# Mutating a nanobody against a DUF4174 domain-containing protein

The target was a DUF4174 domain-containing protein from unclassified Theionarchaea.

Target sequence, possibly one domain of the protein: MLALLVCALMMTSGLERSFFLEDDHPVCLVVVPDDASFSDLLTATQIAQEIVDLAGNGCPFSLIRFAGEISRQDTAEYNLILLGETGLELKGKSVKVAEGLYLLEDFFGTERDVLVVEDPQSLIEMLQDL

Starting nanobody, numbered sequentially rather than by an antibody scheme: QVQLQESGGGLVQPGGSLRLSCAASGSIFSINEIGWYRQVPGKERELVATIERNGKTYFADSARGRFTISRGNAKNTVYLQMNNLKPEDTAVYYCWSLSLRYGLSDTWGQGTQVTVSS

Folding the sequences together gives this model.
Amino acid sequence: MLALLVCALMMTSGLERSFFLEDDHPVCLVVVPDDASFSDLLTATQIAQEIVDLAGNGCPFSLIRFAGEISRQDTAEYNLILLGETGLELKGKSVKVAEGLYLLEDFFGTERDVLVVEDPQSLIEMLQDL
Amino acid sequence: QVQLQESGGGLVQPGGSLRLSCAASGSIFSINEIGWYRQVPGKERELVATIERNGKTYFADSARGRFTISRGNAKNTVYLQMNNLKPEDTAVYYCWSLSLRYGLSDTWGQGTQVTVSS
Repeated sequence: MLALLVCALMMTSGLERSFFLEDDHPVCLVVVPDDASFSDLLTATQIAQEIVDLAGNGCPFSLIRFAGEISRQDTAEYNLILLGETGLELKGKSVKVAEGLYLLEDFFGTERDVLVVEDPQSLIEMLQDL
Repeated sequence: QVQLQESGGGLVQPGGSLRLSCAASGSIFSINEIGWYRQVPGKERELVATIERNGKTYFADSARGRFTISRGNAKNTVYLQMNNLKPEDTAVYYCWSLSLRYGLSDTWGQGTQVTVSS
């Protein structure tokens, strides 16, 4: 009972539909390391597919970026979902919003957030429950 | 992490040219985008020009056609060539960089004054 209540509160208070979508259009990017493995790319595709499913349209590959491709404009237009090693050093500055999920609000001063993903399965499950 | 040092500012007559340099310390391979903003006292910093790691450039409307930006491939330096300078280009020019590998942050230089006056 208590554990289920805590999990529900963390999921509802930390990440909402608006992190992923505005007016049913994705406003987030899934960022993988420049040297991402095939497994990393499959994981990124799964997460992007869940976002596209939530939006009801789109192509998941359009949401995926290598870390070195992120521009200043991207940090202003999109929330960033950092997979793999890309953002692990940022955990100490972040707020834990679920197991293996750490949020940095307004990180670049653009009103866009950064999500550091240590456990991608937690994010997939969260997206499926939205 | 990345530290930025500007040089090349100064006083120039209208229609003149200046070349600004920014030296970045640290690993150049970790820089996603680097370039220049400027600030007139009492106003917010505004974008002038940037260059992405892949060579794609970005220019504010006020700079397009008059300014060019380039990087030294073997060096950690970015250059802003400013031609046909106008009094409204008078500002402090700041080097700026974005890096995801050094704590997912942007970094600013200390600034260099450019003054265009007749």

All structures and changes in binding were computational predictions, not measurements.

## CDR3 and the target's hydrophobic patch

Relative to the starting nanobody, the first parent, G103L and L104F in CDR3 made the predicted interaction weaker. The backbone of binder Gly103 had hydrogen-bonded to target Glu89, while binder Leu104 lay in a hydrophobic patch formed by target Leu82, Leu90, Phe107, Phe108 and Val114. Larger side chains may have crowded this spot, but the design could not be placed reliably on the target.

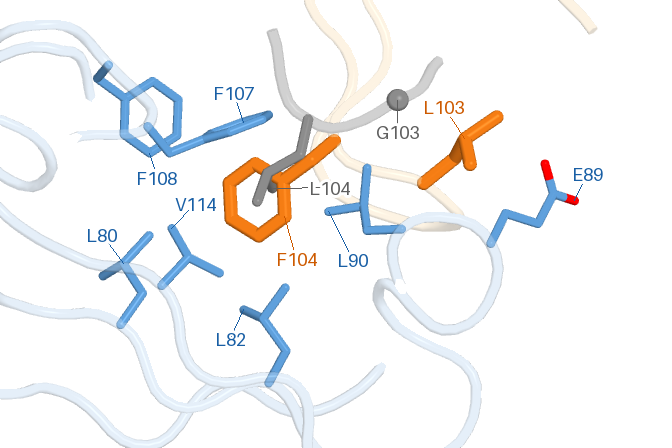
G103L and L104F near target Leu82, Glu89, Leu90 and Phe107, with old side chains gray, new ones orange and target residues blue. Only one of the repeated predictions is pictured each time, with dashes for its possible hydrogen bonds; the text goes by what most predictions agree on, which may be fewer bonds.

The next design paired Y58G in CDR2 with S105W in CDR3, and the predicted effect on binding was neutral. Binder Tyr58 had only grazed target Arg72 and Gln73, and glycine made no lasting contact. Binder Trp105 reached target Leu82, Leu90, Phe107 and Phe108, where serine had just brushed Phe108. However, binder Leu104 lost target Leu82 and Leu90, and binder Leu98 lost target Phe108, suggesting that packing was mostly redistributed. The parent was kept.

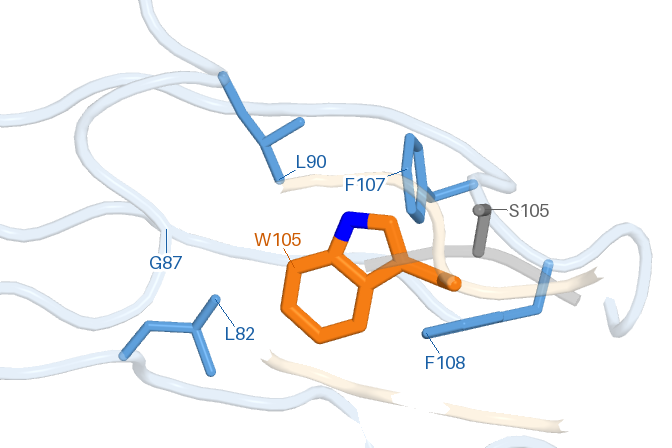
S105W beside target Leu82, Leu90, Phe107 and Phe108.

In the modelled complex, W96F with G103N, both in CDR3, reduced affinity. Binder Trp96 had rested against target Arg72, and a smaller ring would offer that long side chain less surface. Asparagine may also have bent the binder's backbone away from target Glu89. The new contacts were too uncertain to test either idea.

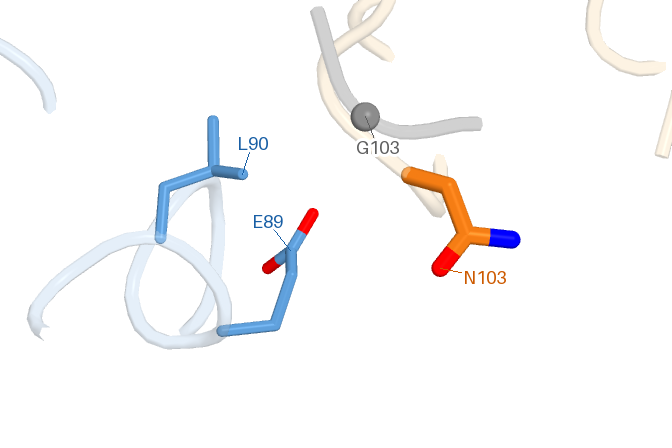
G103N beside target Glu89 and Leu90.

The CDR3 pair L98I and G103S was, in short, predicted to bind worse. Binder Leu98 had fitted against target Ser71, Thr75 and Phe108. Isoleucine is similarly hydrophobic but branches nearer the backbone, and serine allows fewer backbone angles than glycine. No dependable pose emerged, so a poorer fit remained an inference.

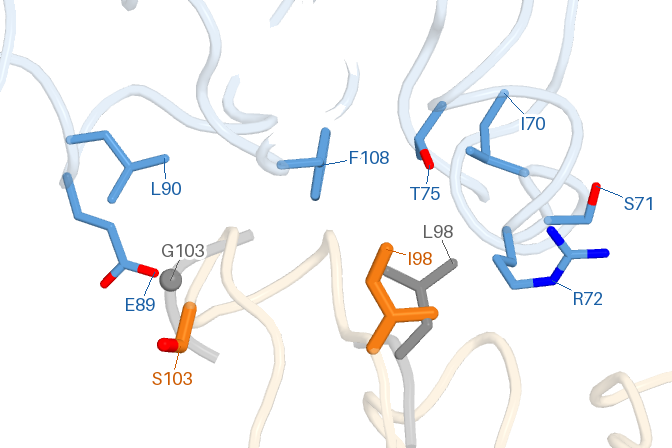
L98I and G103S among target Ser71, Thr75, Glu89 and Phe108.

## Around the target's Ala67 to Thr75 stretch

With R53K in CDR2 and L100R in CDR3, predicted binding went down sharply. Binder Arg53 had formed a salt bridge with target Asp34 and touched Gly68, while binder Leu100 covered target Ala67 and Ile70. Lysine kept its position's charge with less reach, and arginine brought a charge to a nonpolar contact. Either could have hurt, and the bound geometry was unresolved.

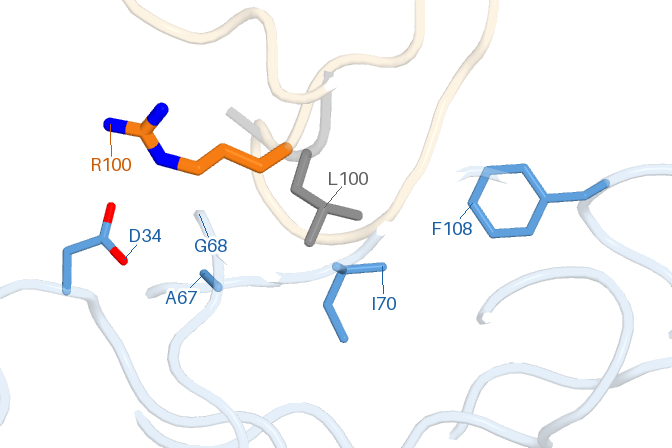
L100R, laid onto the parent's pose, near target Asp34, Ala67 and Ile70.

Computed binding after Y58L and L104I was worse than the parent's. Binder Tyr58 was peripheral and had been removed earlier, alongside S105W, without net cost. Suspicion therefore fell on binder position 104, where isoleucine might fit the hydrophobic patch less well, although there was no trustworthy structure to confirm it.

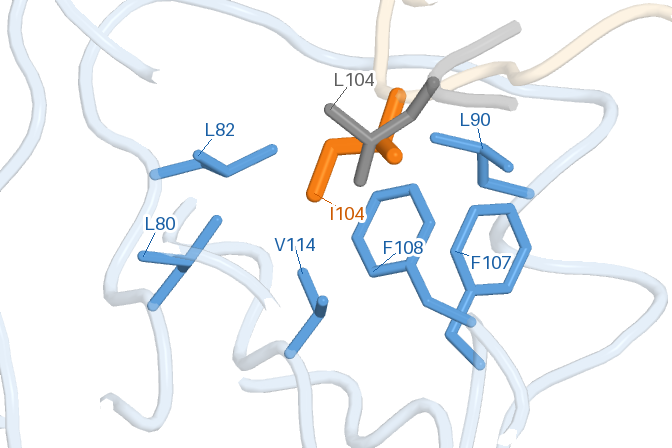
L104I among target Leu82, Leu90, Phe107, Phe108 and Val114.

Compared with the parent, N32L in CDR1 and L98M weakened the predicted interaction. Binder Asn32 had hydrogen-bonded to the backbone of target Ala67 and Ile70, which a leucine side chain cannot do. Methionine kept binder position 98 nonpolar but made it longer and more flexible. Where either new side chain settled was unclear.

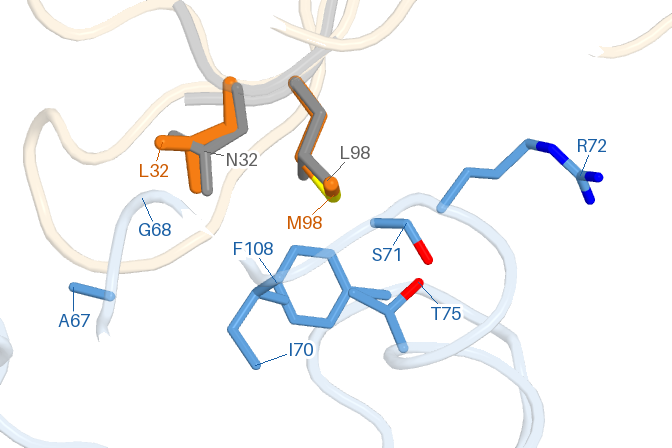
N32L and L98M, superimposed on the parent's pose, near target Ala67, Ile70, Ser71 and Phe108.

## The leucines of CDR3

For L98R with L104M, the computed effect on binding was unfavorable. Arginine put a positive charge where binder Leu98 had met target Phe108, not far from target Arg72. Methionine gave up the branched shape of binder Leu104. Charge repulsion and looser packing were plausible causes, but the complex was poorly defined.

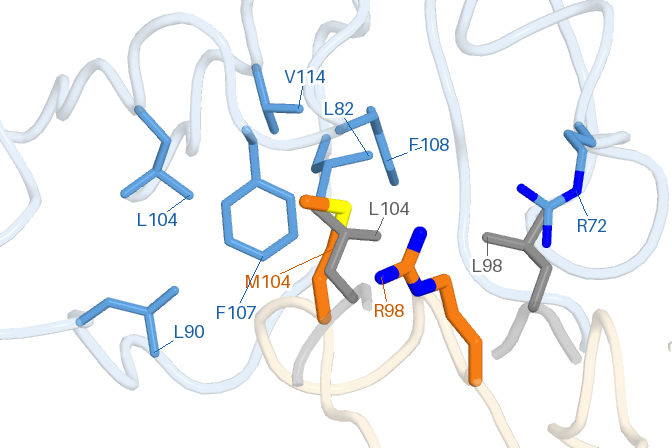
L98R and L104M near target Arg72, Leu82, Phe107 and Phe108.

The verdict on L98A with S105N was likely worse binding, according to the prediction. Alanine was probably too short to span target Ser71, Thr75 and Phe108 as leucine had, whereas binder Ser105 had little contact to lose. The design found no convincing position on the target.

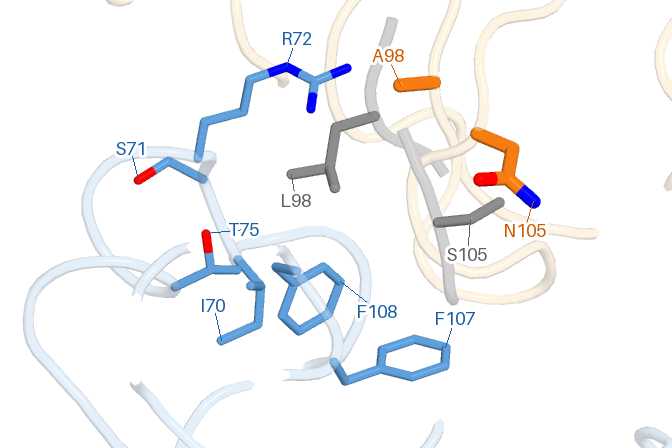
L98A and S105N near target Ser71, Thr75, Phe107 and Phe108.

Modelled binding fell with R53T and L100G. Threonine could not reproduce the salt bridge to target Asp34, and glycine had no side chain to lay against target Ala67 and Ile70. Glycine might also have loosened CDR3, though the resulting pose was too doubtful to read.

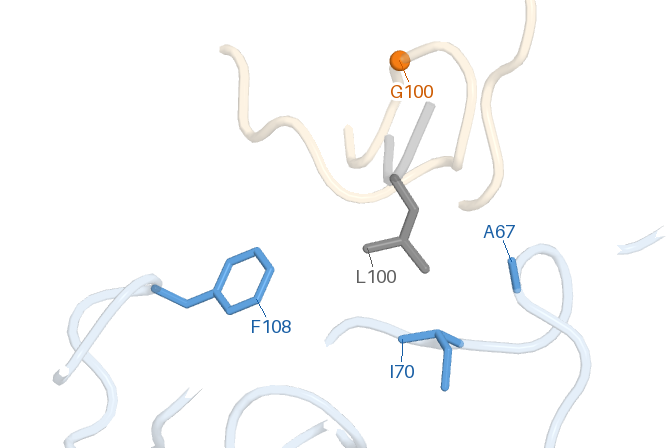
L100G, placed on the parent's pose, beside target Ala67, Ile70 and Phe108.

After L98I and G103Y, expected binding was poorer than the parent's, and the placement was again unreliable. Tyrosine added a large ring where the binder's backbone had approached target Glu89. Both designs containing L98I had also replaced binder Gly103, so the cost of isoleucine alone remained unknown.

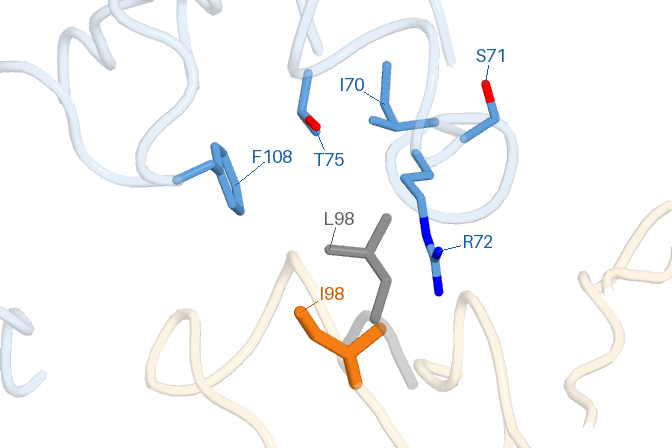
L98I among target Ile70, Ser71, Thr75 and Phe108.

The CDR3 design with R101P and L104E was predicted to bind less well than the parent. Binder Arg101 had no persistent target contact, but proline could have reshaped the loop. Glutamate brought a charge to the position facing target Leu82 and Phe107, where shedding its water would be costly. No clear bound structure was available to support either explanation.

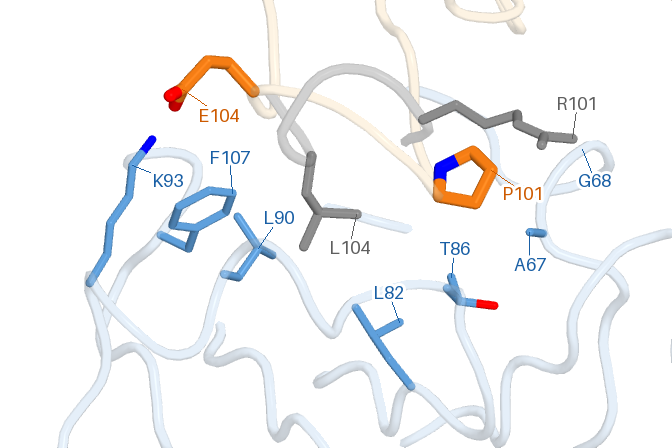
R101P and L104E, overlaid on the parent's pose, near target Leu82, Thr86, Leu90 and Phe107.

Relative to the parent, still the starting nanobody, L98Q and L104I made the predicted interaction much weaker. Both binder leucines had touched target Phe108. Making one polar while reshaping the other may have undermined that shared packing, although the new contacts could not be established.

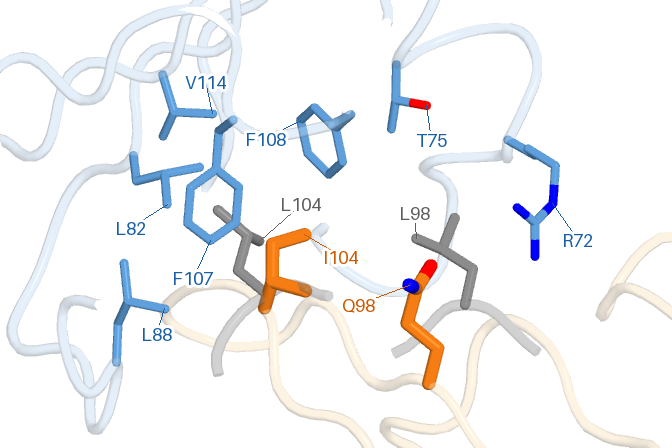
L98Q and L104I near target Thr75, Leu82, Phe107 and Phe108.

## CDR3 opposite target Ala67, Glu89 and Phe108

The predicted effect of L100P with D106H, both in CDR3, was strongly favorable for binding, and this design became the parent. Binder Pro100 kept target Ala67 and exchanged Ile70 for Gly68. Binder His106 lay against target Phe108, where aspartate had made no stable contact. Binder Leu98 and Leu104 both gained target Ile70, and the latter formed a backbone-to-backbone hydrogen bond with target Thr86 while leaving Leu90. Binder Arg53 lost its salt bridge to target Asp34 and its packing against Gly68. Proline may have stiffened the loop in a useful shape while histidine supplied a ring for an aromatic surface, but neither was tested alone.

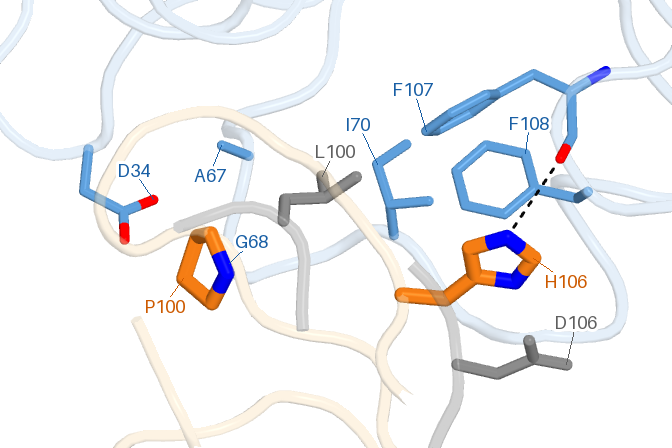
L100P and D106H near target Ala67, Gly68, Ile70 and Phe108.

In the modelled complex, P100T with S105N enhanced affinity further, and both mutations were carried forward. Binder Thr100 retained only target Ala67. Binder Ser105, which in this parent leaned on target Phe107, became an asparagine that skimmed target Leu90, Lys93, Phe107 and Phe108. These contacts did not explain the gain. Proline was evidently dispensable here, and S105N had now appeared in both a weaker and a stronger predicted binder.

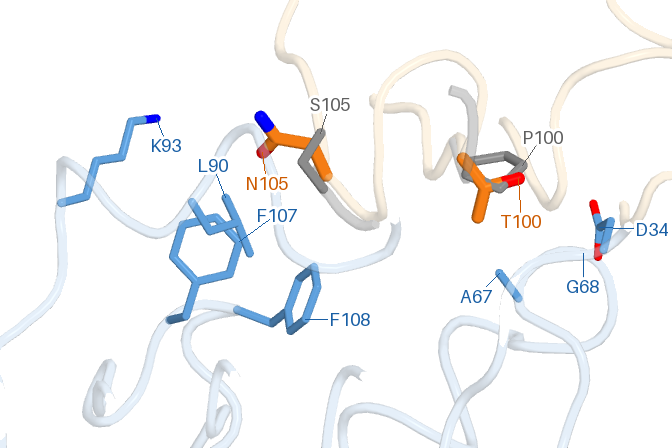
P100T and S105N near target Ala67, Leu90, Lys93 and Phe107.

For L98F with T100A, the prediction was simply much worse binding, so the parent stayed. Binder Leu98 had nestled among target Ile70, Ser71 and Phe108, perhaps too tightly to make room for a phenyl ring. Alanine offered target Ala67 less surface than threonine. The design lacked a credible pose, leaving the cause open.

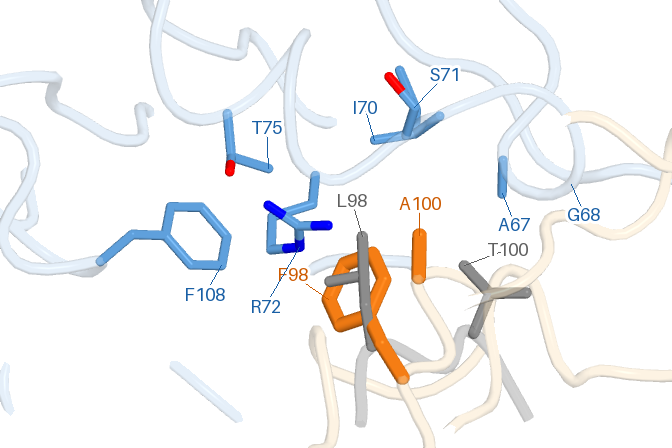
L98F and T100A near target Ala67, Ile70, Ser71 and Phe108.

With R101E and Y102G in CDR3, predicted binding went up, and both were kept. Binder Tyr102 had packed against target Glu89, while binder Arg101 had no consistent contact. Both replacements only brushed that glutamate. Binder Asn105 gained packing against target Phe107, whereas binder Tyr58 lost target Arg72 and binder Leu104 lost target Phe108. The contacts gave no clear reason for the gain, especially with two glutamates close together, though glycine may have eased the loop's turn.

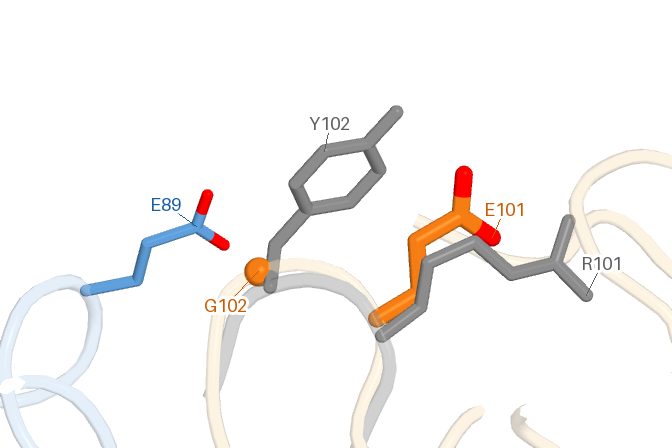
R101E and Y102G beside target Glu89.

## The interface as a whole

This last design was the best overall, with far better predicted binding than the start and a confidently modelled interface. It carried L100T, R101E, Y102G, S105N and D106H.

Final sequence: QVQLQESGGGLVQPGGSLRLSCAASGSIFSINEIGWYRQVPGKERELVATIERNGKTYFADSARGRFTISRGNAKNTVYLQMNNLKPEDTAVYYCWSLSTEGGLNHTWGQGTQVTVSS

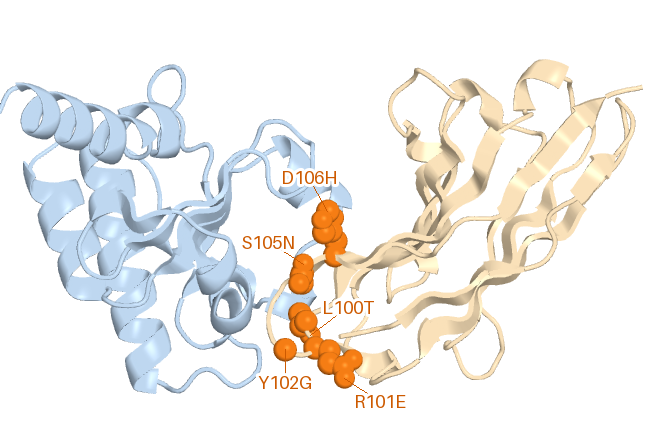
The final complex, with the target pale blue, the binder pale orange and side chains that differ from the start as orange spheres.

The predictions favored polar binder side chains along the target's exposed backbone. Binder Asn32 hydrogen-bonded to target Ala67 and Ile70, binder Arg53 to target Gly68, and binder Glu33 to target Arg72. That arginine also formed a salt bridge with binder Glu33 and lay against binder Trp96 and framework Leu47.

In CDR3, they favored keeping Leu98 against target Ile70, Ser71 and Phe108, along with Gly103 and Leu104, which met target Ile70 and the backbone of Thr86. Every design that replaced one of these three was predicted to bind worse, even with similar side chains, although each carried a second mutation. Charge, extra bulk and altered branching there looked best avoided.

The predicted gains came from the binder positions around these three: a compact threonine or proline at 100 against target Ala67, glutamate and glycine at 101 and 102, and Asn105 and His106 against the target's Phe107 and Phe108 surface. Because the mutations came in pairs, the predictions supported these combinations rather than any one substitution.